# Shaping a nanobody against a BON domain-containing protein

The target was a BON domain-containing protein from a Dehalococcoidia bacterium.

Target sequence: MLEVEIRVMGHVNRDWSNMFGDLAITHKMDGSTTLSGSVRDQSELRGVLSALADLGLDLISVNTKTKSNANILHEGGD

Its site combined helical residues (N18, M19, G47, S50, A51, D54, L55) with loop residues (G10, H11, N13, D15, W16, D22, G56, L57) and M9 from a strand. The binder was a nanobody, numbered sequentially along its chain.

Starting nanobody: EVQLVESGGGLVQPGGSLRLSCTTSTSLSSINLVGWYRQAPGKQRELVASILRSGRTGYADSMKGRFTISRDNARNTVFLEMNNLTTEDTAVYYCNAVRLGPSGYLEQYWGQGTQVTVSS

Here is the predicted structure of the unmutated complex.
């Protein structure tokens, strides 16, 4: 899983979220839109970016990180 | 300006099928996204399906497996094929076109709608 934040200039209608990986869509006061949440892998991320490119909106930024699992870091109960 | 004309609505029995058409006045290749919405009496308008210029599609969860959206650029037409219809699918169905305008903003255009009635 990848945690992603994608920013584009323009308004992305929340109705279209299933075309964009079901990411949460937040409209900003400066006219930009942030899409955030988790995608399966780099291939899904690129699919979302390709779908956004179909809308013709300028890409502002893409930030990603691998999702950490706090349960994996737990050493176990006594 | 984009004009949209819906057709193909009508009365159908439960379990039946209909294919809706949305014809655009401008080249479909110049339109970034086309969507089908519906509005049943007393309900808010909801997205049913959408298709991007590239052909990538999206569907509302409740429509999955029963509805198919497609495009034919040569005819400037987007279709919605609806199968296994129930009375809950009774609504006015609207075509929506989204095009990036010259100012860099997305512009939306709507058709007048076509009635679909599912009744025995």
């Amino acid at each position: 899983m990848l945690e992603v934040e994608i920013r584009v200039m323009g308004h992305v209608n929340r109705d279209w979220s299933n075309m964009f990986g079901d990411l949460a869509i937040t409209h900003k006061m400066d006219g930009s839109t942030t899409l955030s949440g988790s995608v399966r892998d780099q291939s899904e991320l690129r699919g979302v970016l390709s779908a956004l490119a179909d809308l013709g909106l300028d890409l502002i930024s893409v930030n990603t990180k691998t999702k950490s699992n706090a349960n994996i870091l737990h050493e176990g109960g006594d | 300006e984009v004009q949209l004309v819906e057709s193909g609505g009508g009365l159908v029995q439960p379990g039946g099928s209909l294919r809706l058409s949305c014809t655009t006045s401008t080249s479909l290749s110049s339109i970034n996204l086309v969507g089908w919405y519906r509005q049943a009496p007393g309900k808010q308008r909801e997205l049913v399906a959408s298709i991007l210029r590239s052909g990538r599609t999206g569907y509302a969860d409740s429509m999955k497996g029963r509805f198919t959206i497609s495009r034919d650029n040569a005819r400037n037409t987007v279709f919605l094929e609806m199968n296994n219809l129930t009375t809950e699918d009774t609504a006015v169905y609207y075509c929506n076109a989204v095009r990036l305008g010259p100012s860099g903003y997305l512009e939306q255009y709507w058709g007048q709608g076509t009635q679909v009635t599912v009744s025995s």

All structures and outcomes here were computed from models of the interface, and none was measured. Each mutant was compared with the baseline, the best design up to that point. Target residues are labelled as such, and all others belong to the nanobody.

## The CDR loops around target W16 and L55

The first mutant combined G58K in CDR2 with L100G in CDR3 and gave a large predicted loss. G58 had grazed target N18 and M19, while L100 had rested against target G56. The mutant could not be placed reliably on the target, so its contacts offered no explanation.

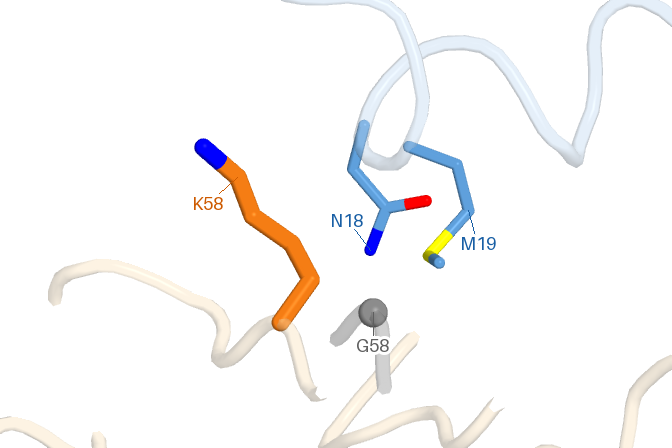
G58K beside target N18 and M19, with the old side chain gray, the new one orange and target residues blue. In every panel, a dashed line is a polar contact in that particular model; some don't hold up in repeat predictions, and the text doesn't count them.

With L33F in CDR1 and S54D in CDR2, predicted affinity fell sharply. L33 had lain against target W16 and L55, and S54 had hydrogen-bonded to target D54. No dependable binding mode emerged, although placing one carboxylate beside another was a plausible liability.

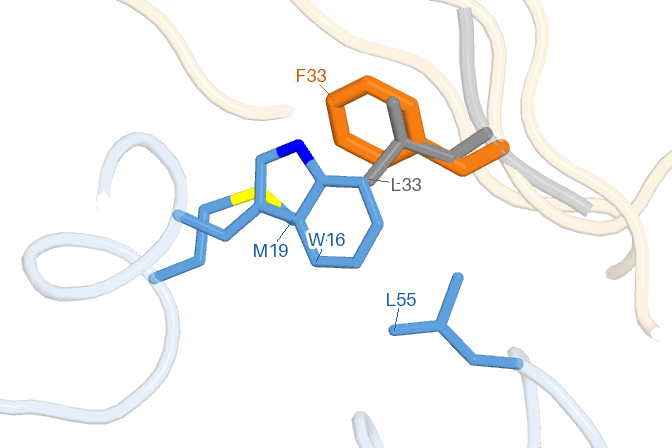
L33F with target W16, M19 and L55.

The mutant carrying N32Q, L100F and L106W was predicted to bind much more weakly. W106 kept the leucine's contacts with target W16 and L57, reached target L55 and hydrogen-bonded to the backbone of target H11. F100 still met target G56. However, the longer Q32 in CDR1 lost the asparagine's hydrogen bond to the backbone of target D54, which may have outweighed the additions.

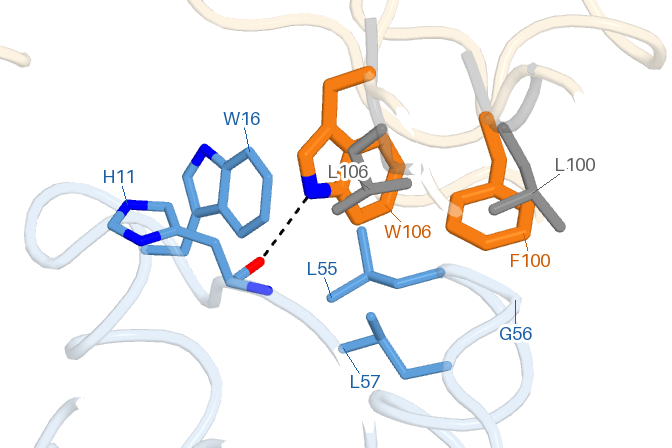
L106W and L100F near target H11, W16, L55, G56 and L57.

L33F, L52Y and G104A together greatly reduced predicted binding. L52 in CDR2 had fitted against target M19, A51 and D54, and G104 in CDR3 had brushed target L57. Two new aromatic rings may have crowded the interface, but no trustworthy complex was available to show this.

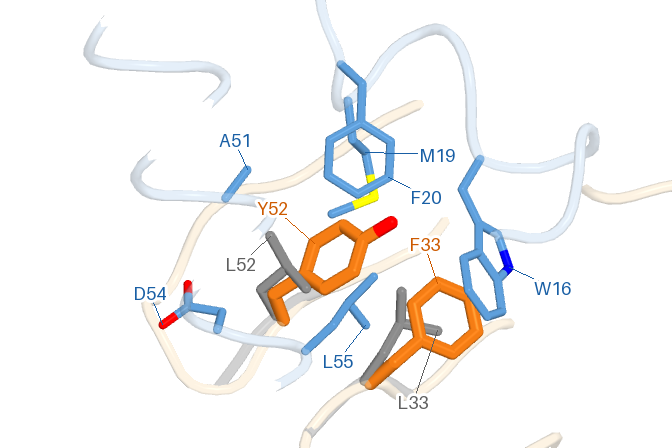
L52Y and L33F laid onto the earlier design's pose, near target W16, M19, A51, D54 and L55.

L52N, G58I and G104D also produced a large predicted loss, again with an uncertain placement. Asparagine put a polar amide where leucine had covered target M19 and A51. Replacing the glycines also added bulk and charge, so the cause remained open.

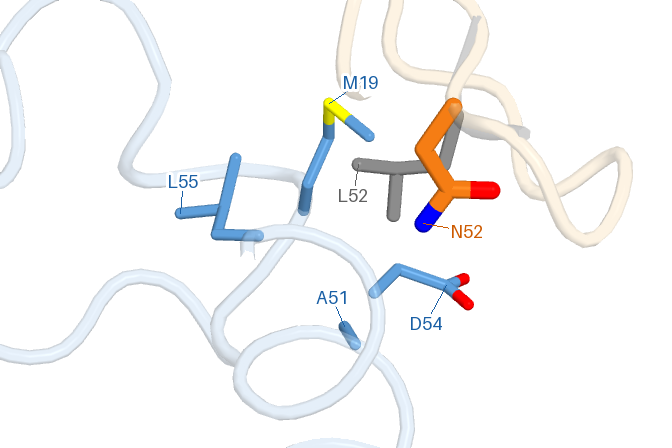
L52N laid onto the earlier design's pose, beside target M19, A51, D54 and L55.

## The surface from target M19 to D54

For S50V in CDR2 with V98A in CDR3, predicted affinity increased. Serine had only skimmed target M19, whereas valine settled against it, and the smaller A98 still reached target W16. R56 also gained contact with target M19 but gave up its hydrogen bond to the backbone of target G47. Better nonpolar coverage of the methionine may have helped. Both edits entered the baseline.

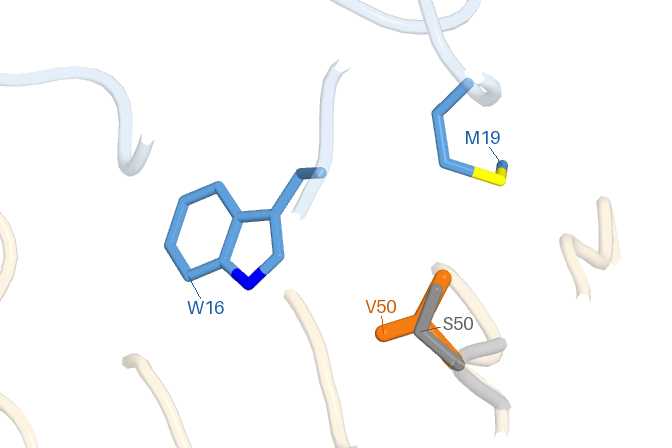
S50V with target W16 and M19.

Adding L33Y, S54M and L106F lowered predicted affinity considerably. Y33 kept the leucine's partners, but M54 could not preserve the serine's hydrogen bond to target D54. F106 met target H11 and L57 while leaving target W16 and L55. N32 lost its bond to the backbone of target D54, and A98 and L100 lost their contacts. A new salt bridge from R56 to target D54 apparently did not compensate.

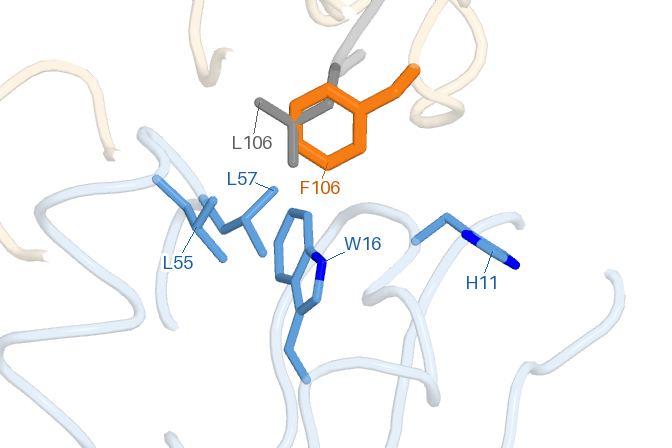
L106F among target H11, W16, L55 and L57.

V50K, S54K and Q108V led to a large predicted loss. Q108 had been only marginally in contact with target N13 and W16. A lysine at 54 might have paired with target D54, but the other lysine brought charge to the valine's nonpolar contact with target M19. The complex was too uncertain to test either idea.

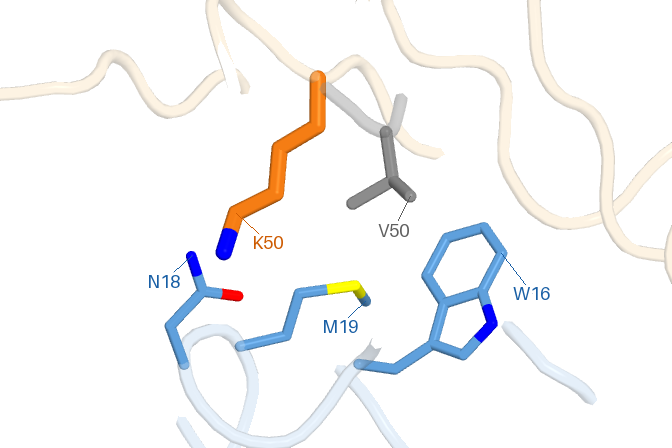
V50K near target W16, N18 and M19.

Predicted binding was far weaker with L33W, S54F and A98I, and no credible orientation was found. Both L33 and A98 had touched target W16, so enlarging them together may have overfilled that space. Phenylalanine also lacked the hydroxyl that S54 had offered target D54.

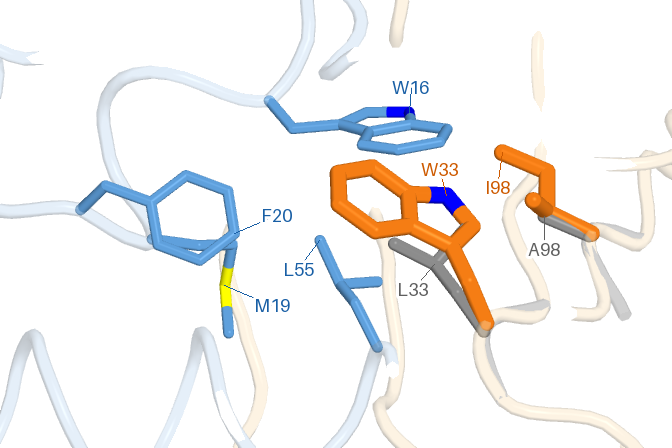
L33W and A98I laid onto the earlier design's pose, near target W16, M19, F20 and L55.

The mutant with L33F, S54E and Y59F had lower predicted affinity, and the nanobody shifted on the target. F33 still contacted target W16 and L55. E54 lay against target S50 and A51 and bonded to target D54 through backbone. The shift came with the loss of hydrogen bonds from position 59 to target N18, framework Y37 to target D15, and N32 to the backbone of target L55, which probably contributed.

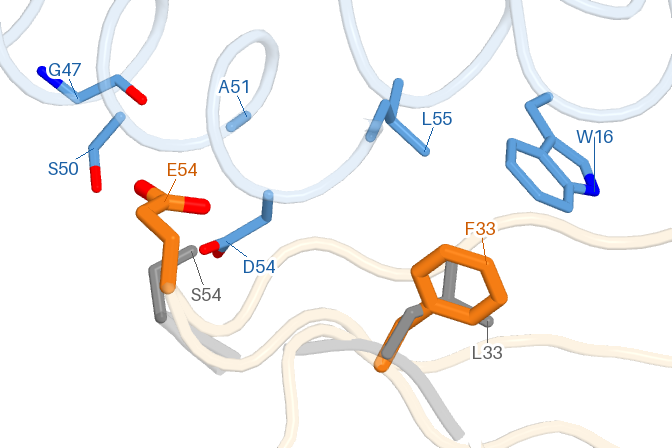
S54E and L33F near target W16, S50, A51, D54 and L55, with the old binder laid onto the new pose.

R56Y, G58L and Q108M caused a steep decrease in predicted affinity. L58 gained contact with target N18, and M108 with target W16. Yet Y56 lost the arginine's contact with target A51, V50 left target M19, and the backbone of Y59 no longer bonded to target N18. The bulkier residues may have pushed this part of CDR2 away.

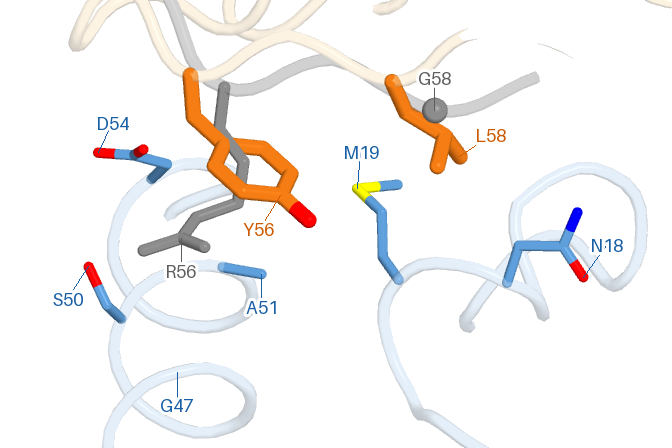
R56Y and G58L near target N18, M19, G47, A51 and D54.

## CDR3 and the target loops at H11 and L57

T57S, G58A and L106F yielded a predicted gain. S57 remained peripheral, while the methyl group of A58 made firm contact with target N18 and M19. F106 retained target W16, L55 and L57. Nearby, L52 reached target L55, L100 reached target L57, and G104 formed a backbone-to-backbone hydrogen bond with target H11. All three edits were carried forward. L106F had earlier accompanied a large predicted loss, suggesting that its companion edits mattered.

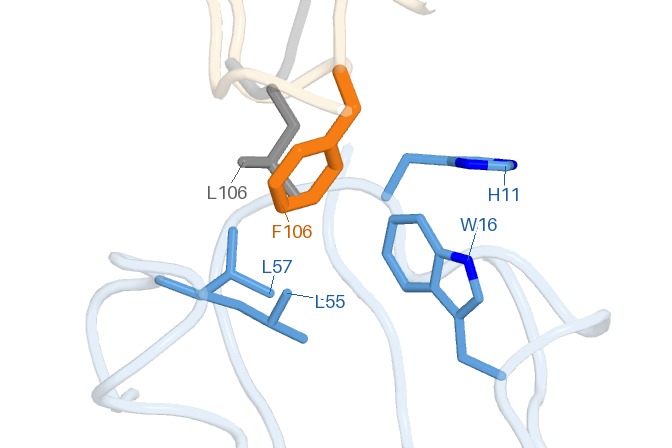
L106F with target H11, W16, L55 and L57.

The combination of V50N, S54G and F106A was predicted to bind far more weakly. N50 still touched target M19, but G54 had only its backbone to offer target D54. A106 kept target W16 while losing target L55 and L57, and L100 also left target L57. Removing the ring probably left this hydrophobic patch poorly covered.

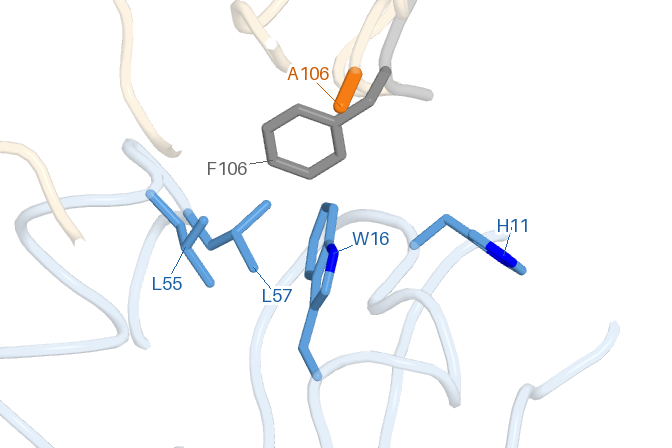
F106A facing target H11, W16, L55 and L57.

N32Q paired with L100D gave a large predicted loss. Q32 stayed against target L55 but lacked the asparagine's hydrogen bonds to the backbone of target D54 and L55, suggesting that amide reach mattered. D100 gave up the leucine's contacts with target G56 and L57, a nonpolar surface with little to offer a carboxylate.

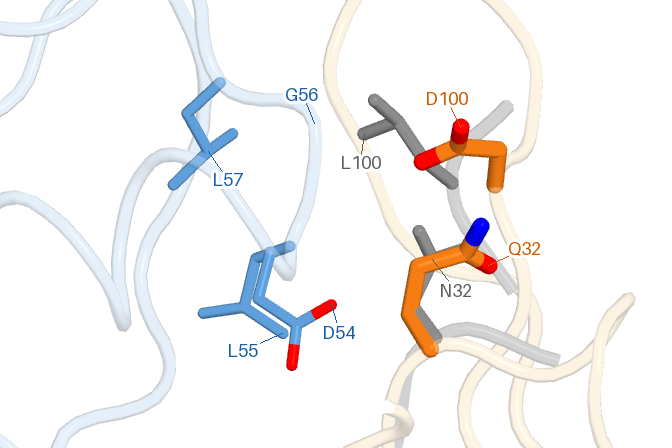
N32Q and L100D near target D54, L55, G56 and L57.

With S29F, V50S and G104N, predicted binding improved. N104 preserved the backbone bond to target H11 and added contact with target G10, while framework L47 reached target W16. Position 29 in CDR1 had no consistent target contact before or after. The restored S50 only grazed target N18 and M19, so the valine was dispensable here. The new contacts may have explained the gain, and all three edits joined the baseline.

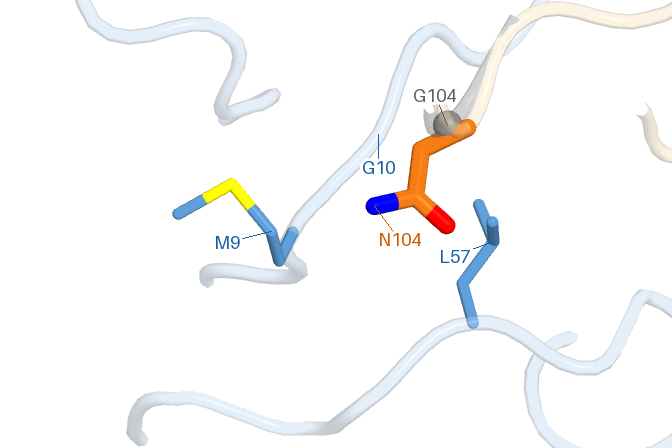
G104N beside target M9, G10 and L57.

## CDR2 and its neighbors along the target helices

I51F, L52F and R53E sharply decreased predicted affinity. F52 kept all the leucine's partners, while positions 51 and 53 lost only faint contacts. The clearer changes lay in the framework, where Y37 exchanged target D15 for a hydrogen bond to target W16, and L47 left target W16. The CDR2 edits may therefore have altered how the nanobody was seated.

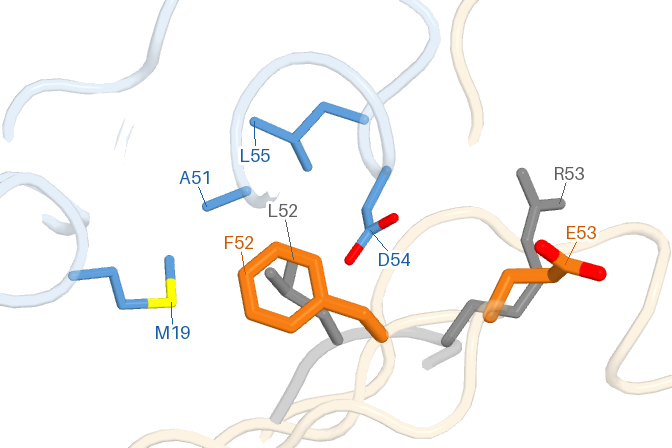
L52F and R53E near target M19, A51, D54 and L55.

Predicted affinity was much lower for R53L, S54D and F106M. Position 53 stayed marginal. The new aspartate bonded to target D54 through backbone but brought like charges close together. M106 held only target W16, L100 left target L57, N104 left target G10, and N32 lost its bond to target L55. Repulsion and thinner hydrophobic coverage were both plausible causes.

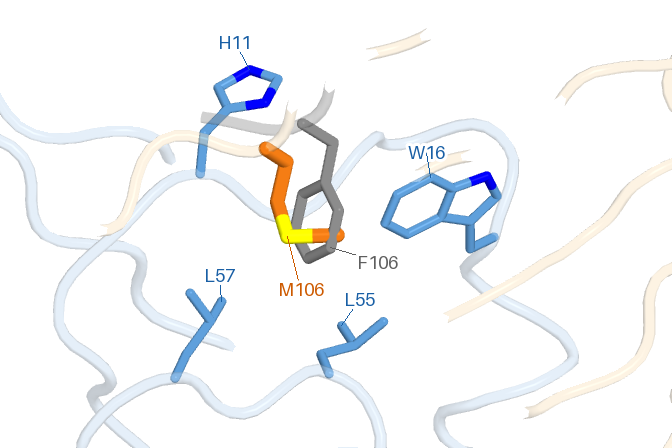
F106M with target H11, W16, L55 and L57.

L100H with F106L reduced predicted binding. H100 gained a hydrogen bond to the backbone of target G56, but neither edited residue still reached target L57. N104 and Y105 lost side-chain packing with target G10 and H11, respectively, and N32 lost its bond to target L55. The new polar contact apparently could not replace the broader CDR3 fit.

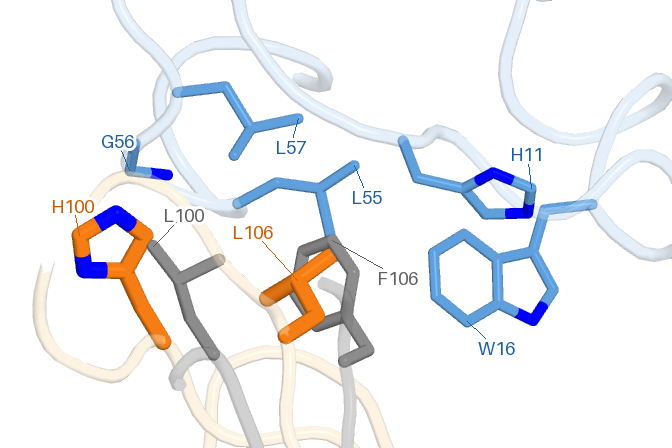
F106L and L100H near target H11, W16, L55, G56 and L57.

R56K, S57T and Y59G left predicted binding essentially unchanged, and the baseline was retained. K56 kept target M19, lost target A51 and hydrogen-bonded to the backbone of target G47, while T57 stayed peripheral. N32 lost its bond to target L55, and L33 its contact there. G59 still bonded to target N18, as an interaction made through backbone need not depend on the tyrosine ring.

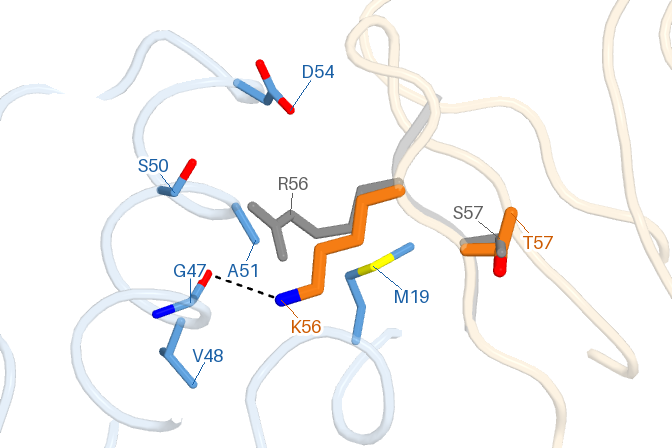
R56K and S57T near target M19, G47, S50, A51 and D54.

## The whole interface

The best design carried S29F, T57S, G58A, V98A, G104N and L106F. It was predicted to bind far more tightly than the starting nanobody, with a confidently modelled interface.

Final nanobody: EVQLVESGGGLVQPGGSLRLSCTTSTSLFSINLVGWYRQAPGKQRELVASILRSGRSAYADSMKGRFTISRDNARNTVFLEMNNLTTEDTAVYYCNAARLGPSNYFEQYWGQGTQVTVSS

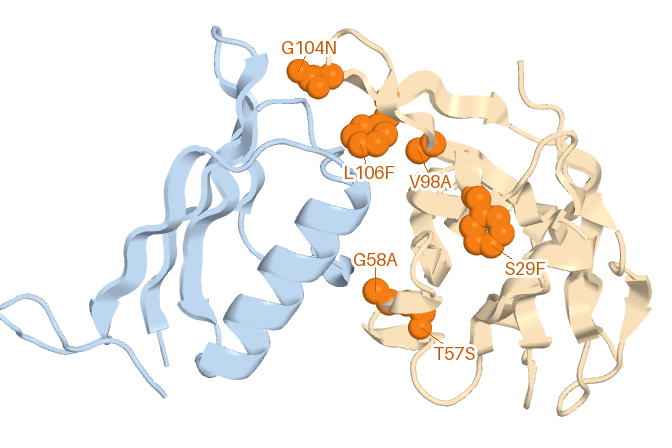
The final complex, with the target pale blue, the nanobody pale orange and side chains that differ from the start as orange spheres.

Because edits always came in groups, the preferences at individual positions remained inferences. The predictions favored hydrophobic coverage of target W16, L55 and L57 by L33, L100 and F106, with a small A98 alongside. Around target M19 they favored leucine at 52 and alanine at 58. Short polar side chains suited the rest: N32 for the backbone of target D54 and L55, S54 for target D54, and N104 beside target G10 and H11. Framework Y37 and L47 covered target D15, and the backbone at 59 bonded to target N18.

Positions 50, 56, 57 and 59 accepted some variation. The predictions argued against aromatic residues at 33 or 52, large side chains at 58, glutamine at 32, replacing S54 (acids added a risk of repulsion), and shrinking or polarizing the hydrophobic pair at 100 and 106.